# Substitutions in a helical minibinder against a DUF1492 protein

The target is a DUF1492 domain-containing protein from Megasphaera elsdenii. The site is largely helical and mixes hydrophobic patches with charged side chains. A 78-residue minibinder lies against it with two helices.

Target sequence: MSEAEEYLNTIRRLDARLRVKEHERKRLEDDICSLSAIDYSNSHVAGGKPLDISDKIARLDDIIRRANEEWDAFIDRRAEAASLIEQIEDPDQRDVLMGYYVWCFSWADVMADIGVGKTKLFELKRDAMAHFEVIYAKNAAFLKLRTQTDKDELERNGAN

Starting binder sequence: MSLAELEHRFRRVYEVVRGTIQEALDLLREAAEDESLSEEEKREYRREARRILREAFAFAREGEEIWRREYREERRRR

This is the structural model for those sequences.
């Protein structure tokens, strides 16, 4: 996988990470907000030493804050990638990269949106990526650092 | 959609939900910490906080889904 393709793929990984964090937030939100009067009156939870409700609320706050920071970074990356993709002259090539990498649609959705089948899609993607690689190369040091920064954040947050 | 418009829309969604989320977290803290609240009042605070959180995050998700749909419809009209 080229460095240019890796740059674009990192945007899709940020999107997937945000969806995972949304799921985690919903689970903890439901846990906190559905606590029964029994849970409050007993202060004990089955399965060992329970988390304090204040600790759960602080954890929810942290998850939300981290997710908002990641969402902000995701917006920045989509805008940056879009500005680079817009330099491609062919509108179908732009639409392939915009749809898949910036809006994170499926390949099936991209094919439907452009009105092409799989063979034409692969040709468009190949040609679009070749043009994007030239555009990427004009800023390669900066964009490579951007990609590495995002990968480091994805690994750090994934460990947590 | 222009690059500037895209950035503006996403930033506005973030700013709108932040304050509302903090209000919901404050309700949860009050329900956990205020000994003068009855158990019924604590349950009401938790229900209200849950409603606020769900609405704030649904607003953000639905906004982005609308923009994704608008982009797709614009391309299909070509």
């Amino acid at each position: 996988m080229s460095e240019a393709e890796e740059y674009l793929n990192t945007i899709r990984r940020l999107d997937a990470r945000l969806r995972v964090k949304e799921h985690e937030r919903k689970r903890l939100e439901d846990d906190i907000c559905s606590l029964s009067a029994i849970d409050y009156s007993n202060s004990h939870v089955a399965g060992g030493k329970p988390l304090d409700i204040s600790d759960k609320i602080a954890r929810l706050d942290d998850i939300i804050r981290r997710a908002n920071e990641e969402w902000d970074a995701f917006i920045d990356r989509r805008a940056e990638a879009a500005s680079l993709i817009e330099q491609i002259e062919d509108p179908d090539q732009r639409d392939v990269l915009m749809g898949y990498y910036v809006w994170c649609f499926s390949w099936a959705d991209v094919m439907a949106d452009i009105g092409v089948g799989k063979t034409k899609l692969f040709e468009l993607k190949r040609d679009a990526m070749a043009h994007f690689e030239v555009i990427y190369a004009k800023n390669a040091a900066f964009l490579k650092l951007r990609t590495q920064t995002d990968k480091d954040e994805l690994e750090r947050n994934g460990a947590n | 959609m222009s690059l500037a418009e895209l950035e503006h829309r996403f930033r506005r969604v973030y700013e709108v939900v932040r304050g509302t989320i903090q209000e919901a977290l404050d309700l949860l803290r009050e329900a956990a910490e205020d000994e003068s609240l009855s158990e019924e009042e604590k349950r009401e605070y938790r229900r209200e906080a849950r409603r606020i959180l769900r609405e704030a995050f649904a607003f953000a998700r639905e906004g982005e889904e609308i923009w994704r749909r608008e982009y797709r419809e614009e391309r299909r009209r070509r």

All structures and binding effects here come from computer modelling, and none has been measured. Each mutant changes binder residues in the current lead, the best design so far, which is initially the starting binder.

## Ile21Val, Ala32Trp and Arg76Leu

What happens when Ile21Val, Ala32Trp and Arg76Leu come together? The mutant is far inferior by the score. In the lead, binder Ile21 rests on target Ile64, Ala32 grazes target Ile53 and Ile57, and Arg76 pairs with target Asp113. The mutant cannot be placed reliably, so lost packing, crowding and the lost charge all remain possible causes.

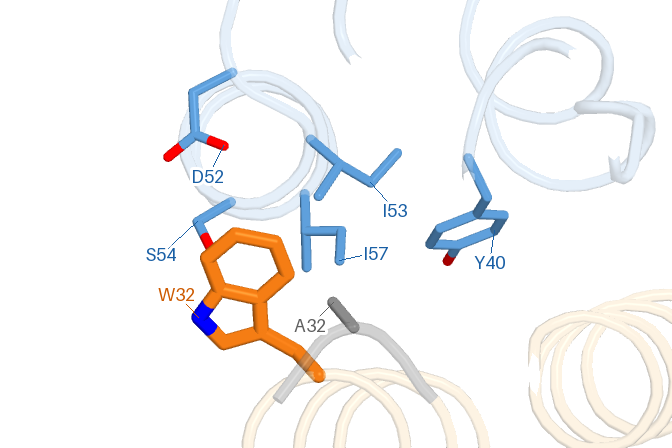
Ala32Trp is overlaid on the lead's pose near target Ile53 and Ile57, with the old side chain gray, the new one orange and target residues blue. Dashes in these pictures mark polar contacts in a single prediction; the text follows the consensus of the predictions, so the two can differ.

## Tyr14His, Leu53Lys and Tyr71Val

How do Tyr14His, Leu53Lys and Tyr71Val fare? They are predicted to weaken binding. The original side chains contact target Asn68 and Trp71, Glu29, and Trp103 and Phe105, respectively. Losing two tyrosines may cost aromatic packing, but no dependable pose shows this.

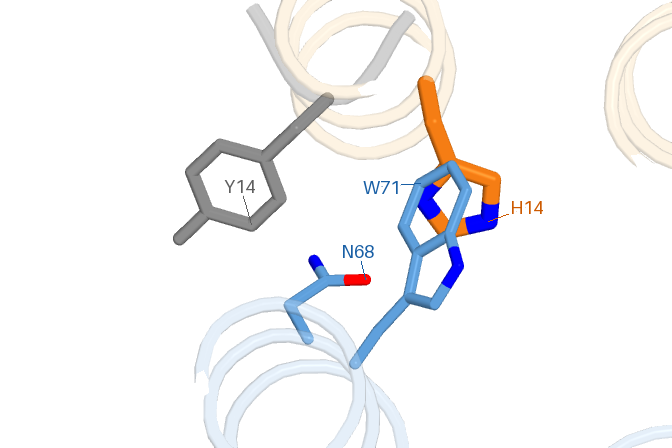
Tyr14His is overlaid on the lead's pose beside target Asn68 and Trp71.

## Glu7Ile

What does Glu7Ile do in the first helix? It is predicted to strengthen binding greatly, and this mutant becomes the current lead. The glutamate hardly reaches target Ala79, whereas isoleucine settles against both target Arg78 and Ala79. A nonpolar side chain probably suits the alanine's methyl group and the arginine's hydrocarbon stem. Nearby, binder Arg11 gains a hydrogen bond to the backbone of target Asp72 and contact with target Ile75.

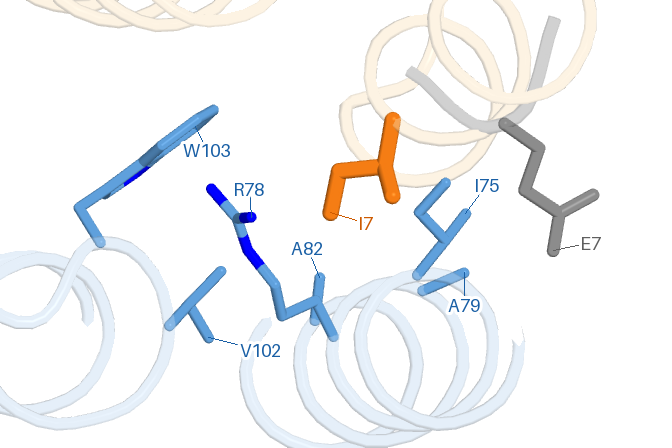
Glu7Ile is shown with target Ile75, Arg78, Ala79 and Trp103.

## Tyr14Arg

Where does Tyr14Arg leave the design? It is expected to be a weaker binder. Arginine keeps the hydrogen bond to target Asn68 and the contact with target Trp71, but loses the tyrosine's packing against that asparagine. Binder Arg11 also lets go of target Asp72, so the cost may extend along the helix.

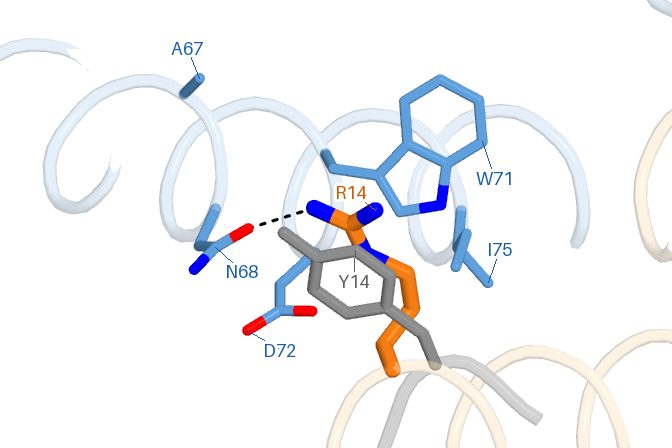
Tyr14Arg appears beside target Asn68, Trp71 and Asp72.

## Ala4Met, Arg11His and Tyr71His

What follows from Ala4Met, Arg11His and Tyr71His? Predicted binding weakens sharply. Binder Ala4 has little contact, but Arg11 forms salt bridges with target Asp72 and Asp76, while Tyr71 hydrogen-bonds to target Asp95 and lies against target Met98 and Trp103. A shorter, mostly neutral histidine may fill neither role, though the mutant's placement is too uncertain to tell.

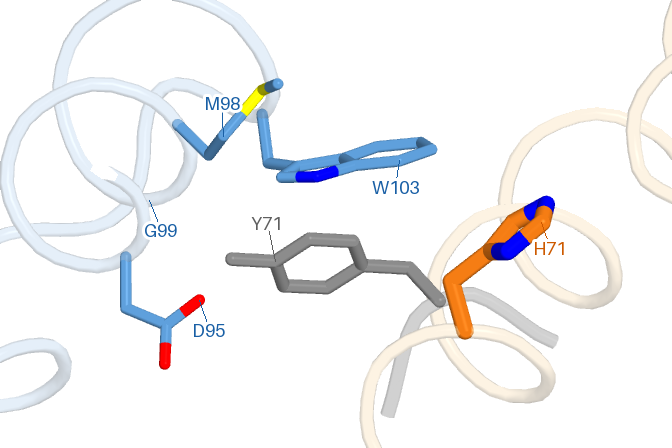
Tyr71His is overlaid on the lead's pose near target Asp95, Met98 and Trp103.

## Glu5Ser and Glu64Asn

What comes of removing two negative charges with Glu5Ser and Glu64Asn? The mutant is far inferior by the score. Binder position 5 has no lasting target contact either way. At position 64, a salt bridge to target Arg78 becomes a hydrogen bond. That lost charge pair is the likelier cause, although neither substitution is tested alone.

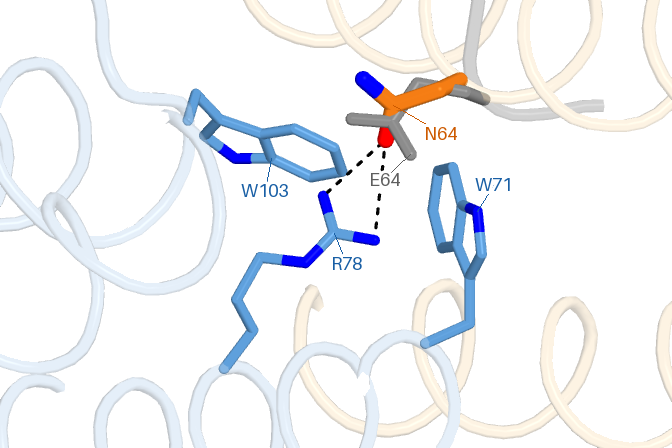
Glu64Asn is shown with target Trp71, Arg78 and Trp103.

## Arg18Met

How does Arg18Met affect the design? It is predicted to weaken binding greatly. The arginine pairs with target Asp72, while methionine instead leans on target Ile64 and Asn68. The added packing apparently cannot repay the loss of a positive charge facing this acidic part of the target.

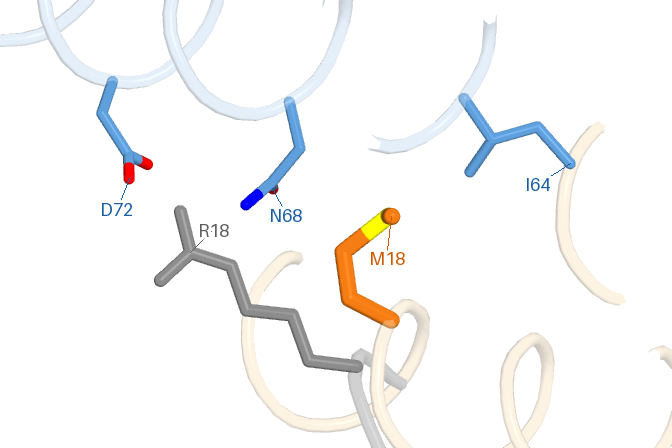
Arg18Met appears with target Ile64, Asn68 and Asp72.

## Arg46Lys

What about Arg46Lys, which preserves charge in the second helix? This mutant is inferior by the score. Arginine touches target Ile32 and Cys33 and hydrogen-bonds to the isoleucine's backbone, while lysine keeps only the cysteine contact. The reach and hydrogen-bonding geometry of arginine seem to matter beyond its charge.

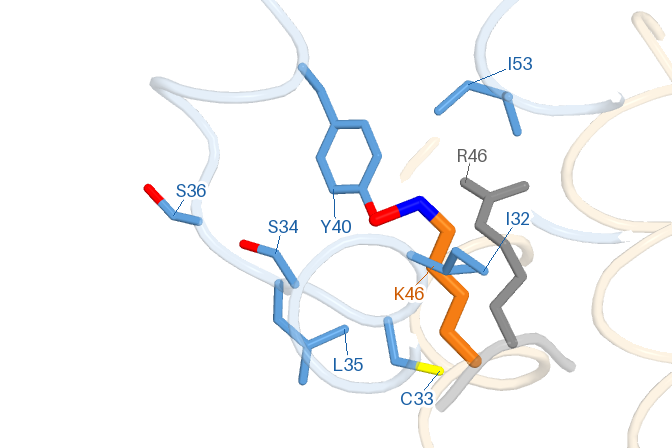
Arg46Lys is shown near target Ile32, Cys33 and Tyr40.

## Tyr71Lys

What does Tyr71Lys do on its own? The mutant is expected to be a much weaker binder. It removes the ring that meets target Met98 and Trp103, and no reliable pose emerges. Lysine could in principle pair with target Asp95, so the result suggests that packing matters more than charge here.

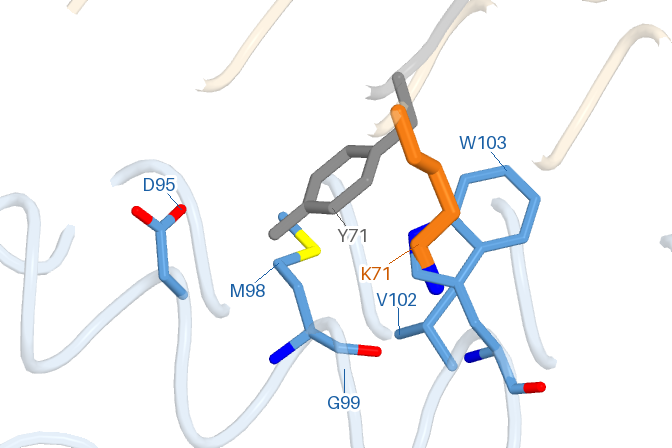
Tyr71Lys is overlaid on the lead's pose beside target Asp95, Met98 and Trp103.

## Tyr14Glu, Arg43Lys and Tyr71Phe

How do Tyr14Glu, Arg43Lys and Tyr71Phe compare with the lead? Together they are far inferior by the score. Binder Arg43 only brushes target Ser36. Glutamate at 14 would put an acid near target Asp72, and phenylalanine at 71 lacks the hydroxyl for bonding to target Asp95. Either could hurt, but the uncertain pose cannot separate them.

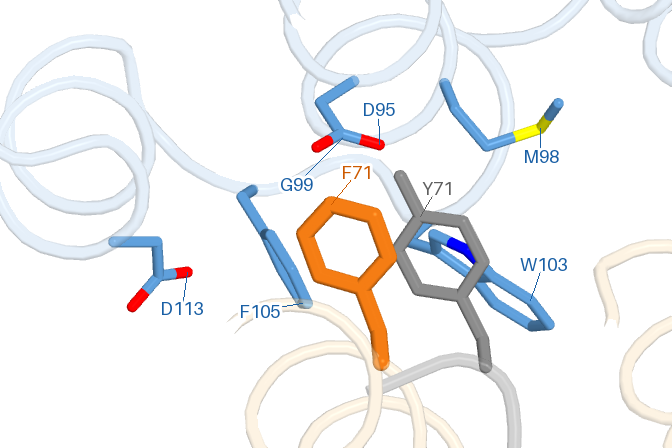
Tyr71Phe appears with target Asp95, Met98 and Trp103.

## Ala4Arg

What does Ala4Arg do near the binder's amino terminus? It is predicted to weaken binding. Alanine skims target Ala79, and arginine finds no consistent partner. Binder Arg11 loses its bonds to target Asp72, but the contacts at position 4 do not explain the result.

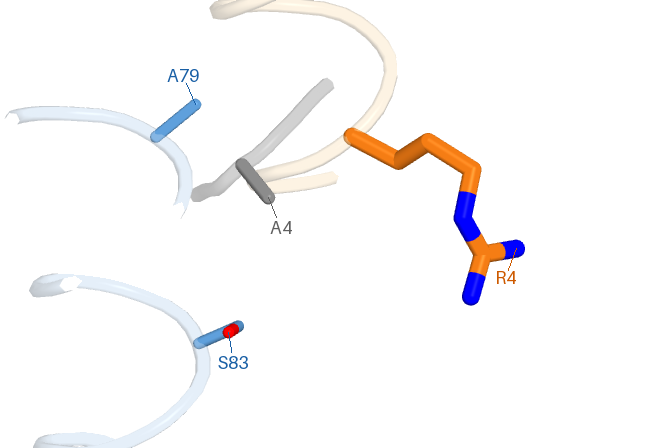
Ala4Arg is shown near target Ala79 and Ser83.

## Arg11Ile, Phe57Trp and Arg78Trp

What results from the binder substitutions Arg11Ile, Phe57Trp and Arg78Trp? The mutant is expected to bind much more weakly. The two arginines supply salt bridges to target Asp72, Asp76 and Asp95, which neither replacement can form. Tryptophan at 57 may also crowd target Arg25 and Ile64, where the phenylalanine sits. Without a trustworthy pose, the cause stays open.

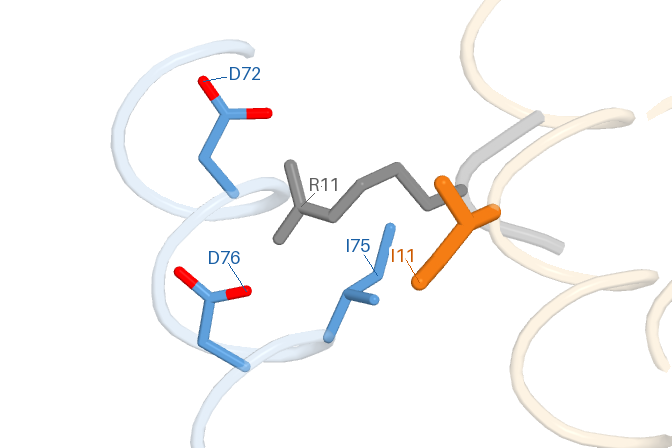
Arg11Ile appears beside target Asp72, Ile75 and Asp76.

## Arg29Tyr and Tyr71Trp

What happens with Arg29Tyr and Tyr71Trp? The mutant is superior by the score, and both substitutions join Glu7Ile in the current lead. Binder Tyr29 trades a salt bridge with target Asp61 for a hydrogen bond, and rests against that residue and target Ile57. Binder Trp71 gives up the hydrogen bond to target Asp95 but spreads across target Asp95, Met98, Gly99, Trp103 and Phe105. Broader packing plausibly helps, though neither substitution can be credited alone.

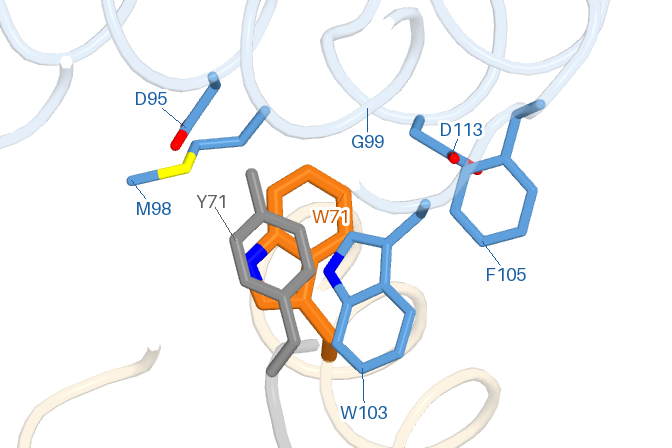
Tyr71Trp is shown with target Asp95, Met98, Gly99, Trp103 and Phe105.

## Tyr14Arg and Arg50Gln

How does this lead respond to Tyr14Arg with Arg50Gln? Binding is predicted to weaken. Binder Arg14 gains contacts, including a salt bridge to target Asp72. However, Gln50 reduces the salt bridge with target Asp30 to a hydrogen bond and loses target Glu29, while binder Leu3 leaves target Met98 and Trp103. These losses may outweigh the gains.

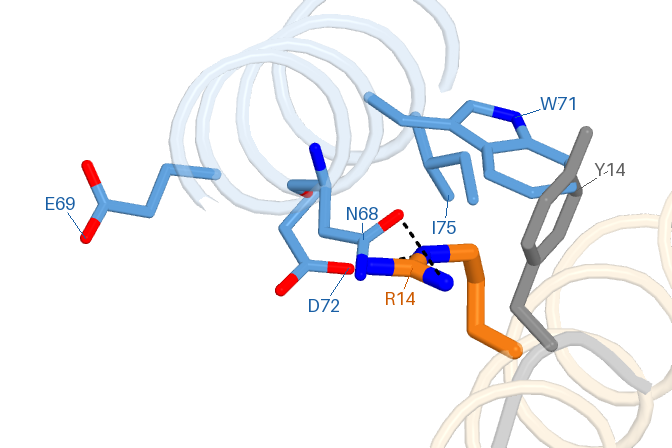
Tyr14Arg appears with target Asn68, Trp71, Asp72 and Ile75.

## Phe10Tyr and Tyr14Phe

What if Phe10Tyr and Tyr14Phe move a hydroxyl from one ring to another? The mutant is inferior by the score. Binder position 14 still meets target Trp71, while position 10 keeps target Ile75 but shifts from target Trp103 to Trp71. That shift or the missing hydroxyl at 14 could be responsible.

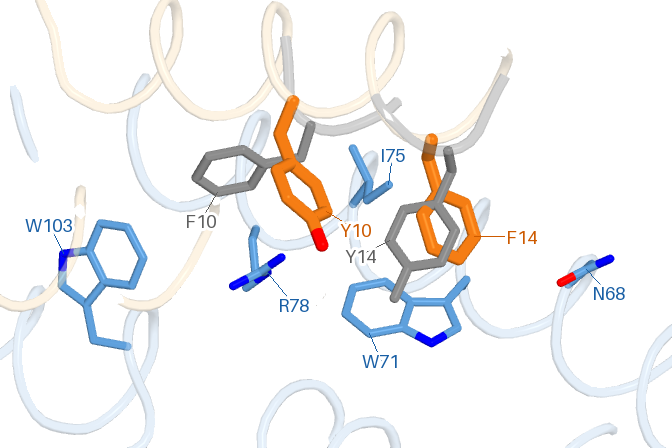
Phe10Tyr and Tyr14Phe are shown with target Trp71, Ile75 and Trp103.

## Arg11Asn and Arg50Tyr

Where do Arg11Asn and Arg50Tyr take the design? They are predicted to weaken binding greatly. In the lead, binder Arg11 pairs with target Asp72 and Asp76, and Arg50 with target Asp30. The mutant has no convincing placement, perhaps because both helices lose a charged anchor.

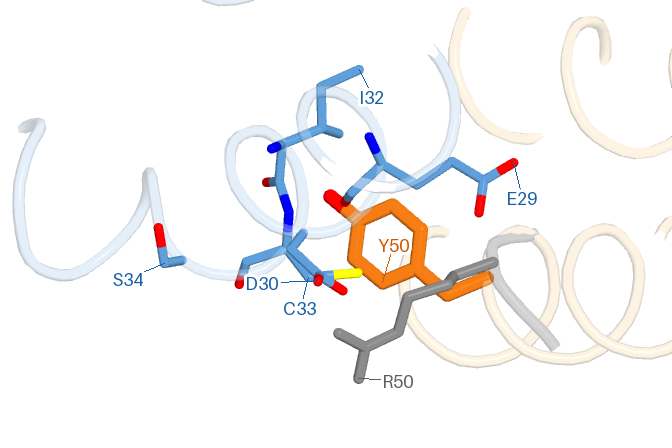
Arg50Tyr is overlaid on the lead's pose near target Glu29, Asp30 and Cys33.

## Tyr29Asn, Arg54Lys and Trp71Phe

What is the effect of Tyr29Asn, Arg54Lys and Trp71Phe? The mutant is far inferior by the score. Two broadly packed aromatic side chains shrink, and lysine replaces an arginine that bonds to the backbone of target Lys26 and pairs with target Glu29 and Asp30. Reduced contact is plausible, but the new pose is unreliable.

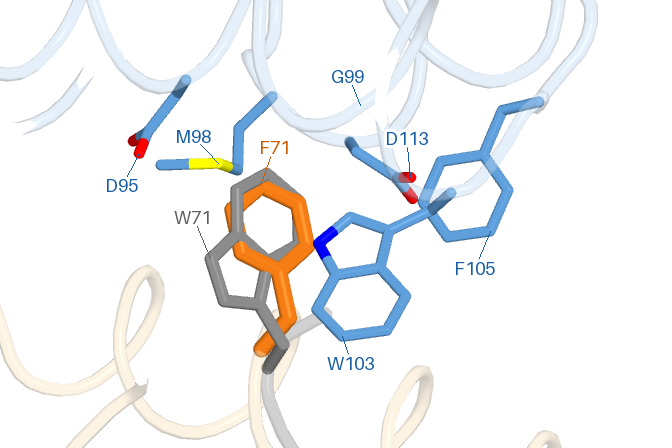
Trp71Phe appears beside target Met98, Trp103 and Phe105.

## Ile7Phe, Ala60Leu and Arg68Val

How do Ile7Phe, Ala60Leu and Arg68Val fare? The mutant is expected to be a stronger binder and becomes the current lead. Binder Phe7 keeps target Arg78 and Ala79, and exchanges target Ile75 for Ala82 and Trp103. Binder Leu60 reaches target Trp71, where alanine has no steady contact. Binder Val68 stays against target Trp103 and Phe105, losing a backbone hydrogen bond but also removing a positive charge near target Arg19. Added packing and reduced repulsion may both contribute, in unknown shares.

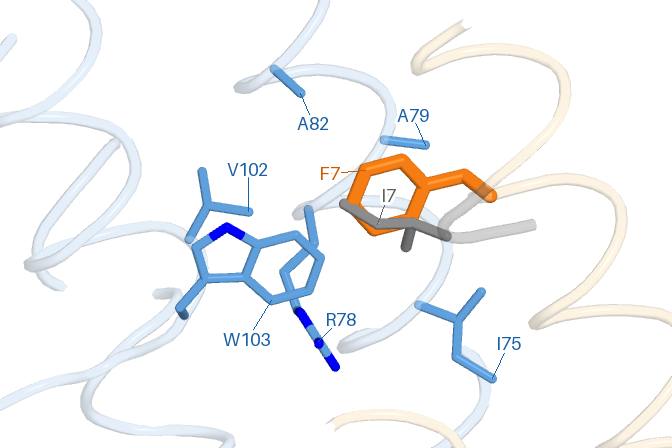
Ile7Phe is shown with target Arg78, Ala79, Ala82 and Trp103.

## What this target wants from a binder

The best design overall carries Glu7Phe, Arg29Tyr, Ala60Leu, Arg68Val and Tyr71Trp. It is far superior to the start by the score, and its interface is confidently predicted.

Final binder sequence: MSLAELFHRFRRVYEVVRGTIQEALDLLYEAAEDESLSEEEKREYRREARRILREAFAFLREGEEIWVREWREERRRR

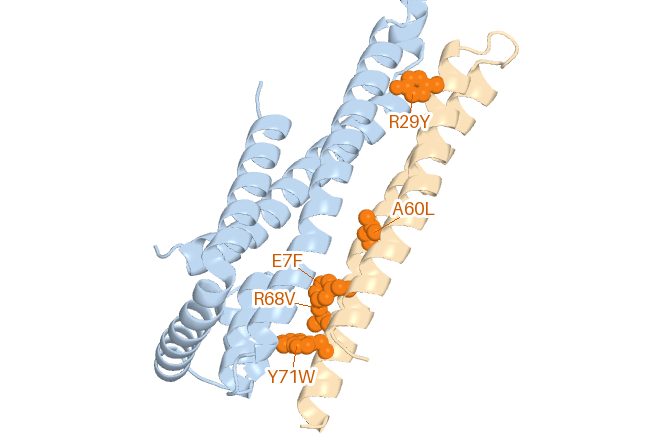
The final complex shows the target in pale blue and the binder in pale orange, with side chains that differ from the start as orange spheres.

The predictions favor hydrophobic cover around target Trp103: isoleucine or phenylalanine at binder position 7, phenylalanine at 10, and tyrosine or tryptophan at 71. They also favor keeping binder Tyr14 against target Asn68 and Trp71. Binder Phe7, Tyr29, Leu60, Val68 and Trp71 are supported only in combinations.

Around this packing, the predictions favor matched charges: binder Arg11 with target Asp72 and Asp76, Arg50 with target Asp30, and Glu64 with target Arg78. Arginine is also preferred at binder position 46, where it bonds to the target backbone, and at 18, although that salt bridge is not among the final contacts. They argue against neutralizing these residues, adding arginine at binder position 4 or 14, and putting lysine at 46 or 71.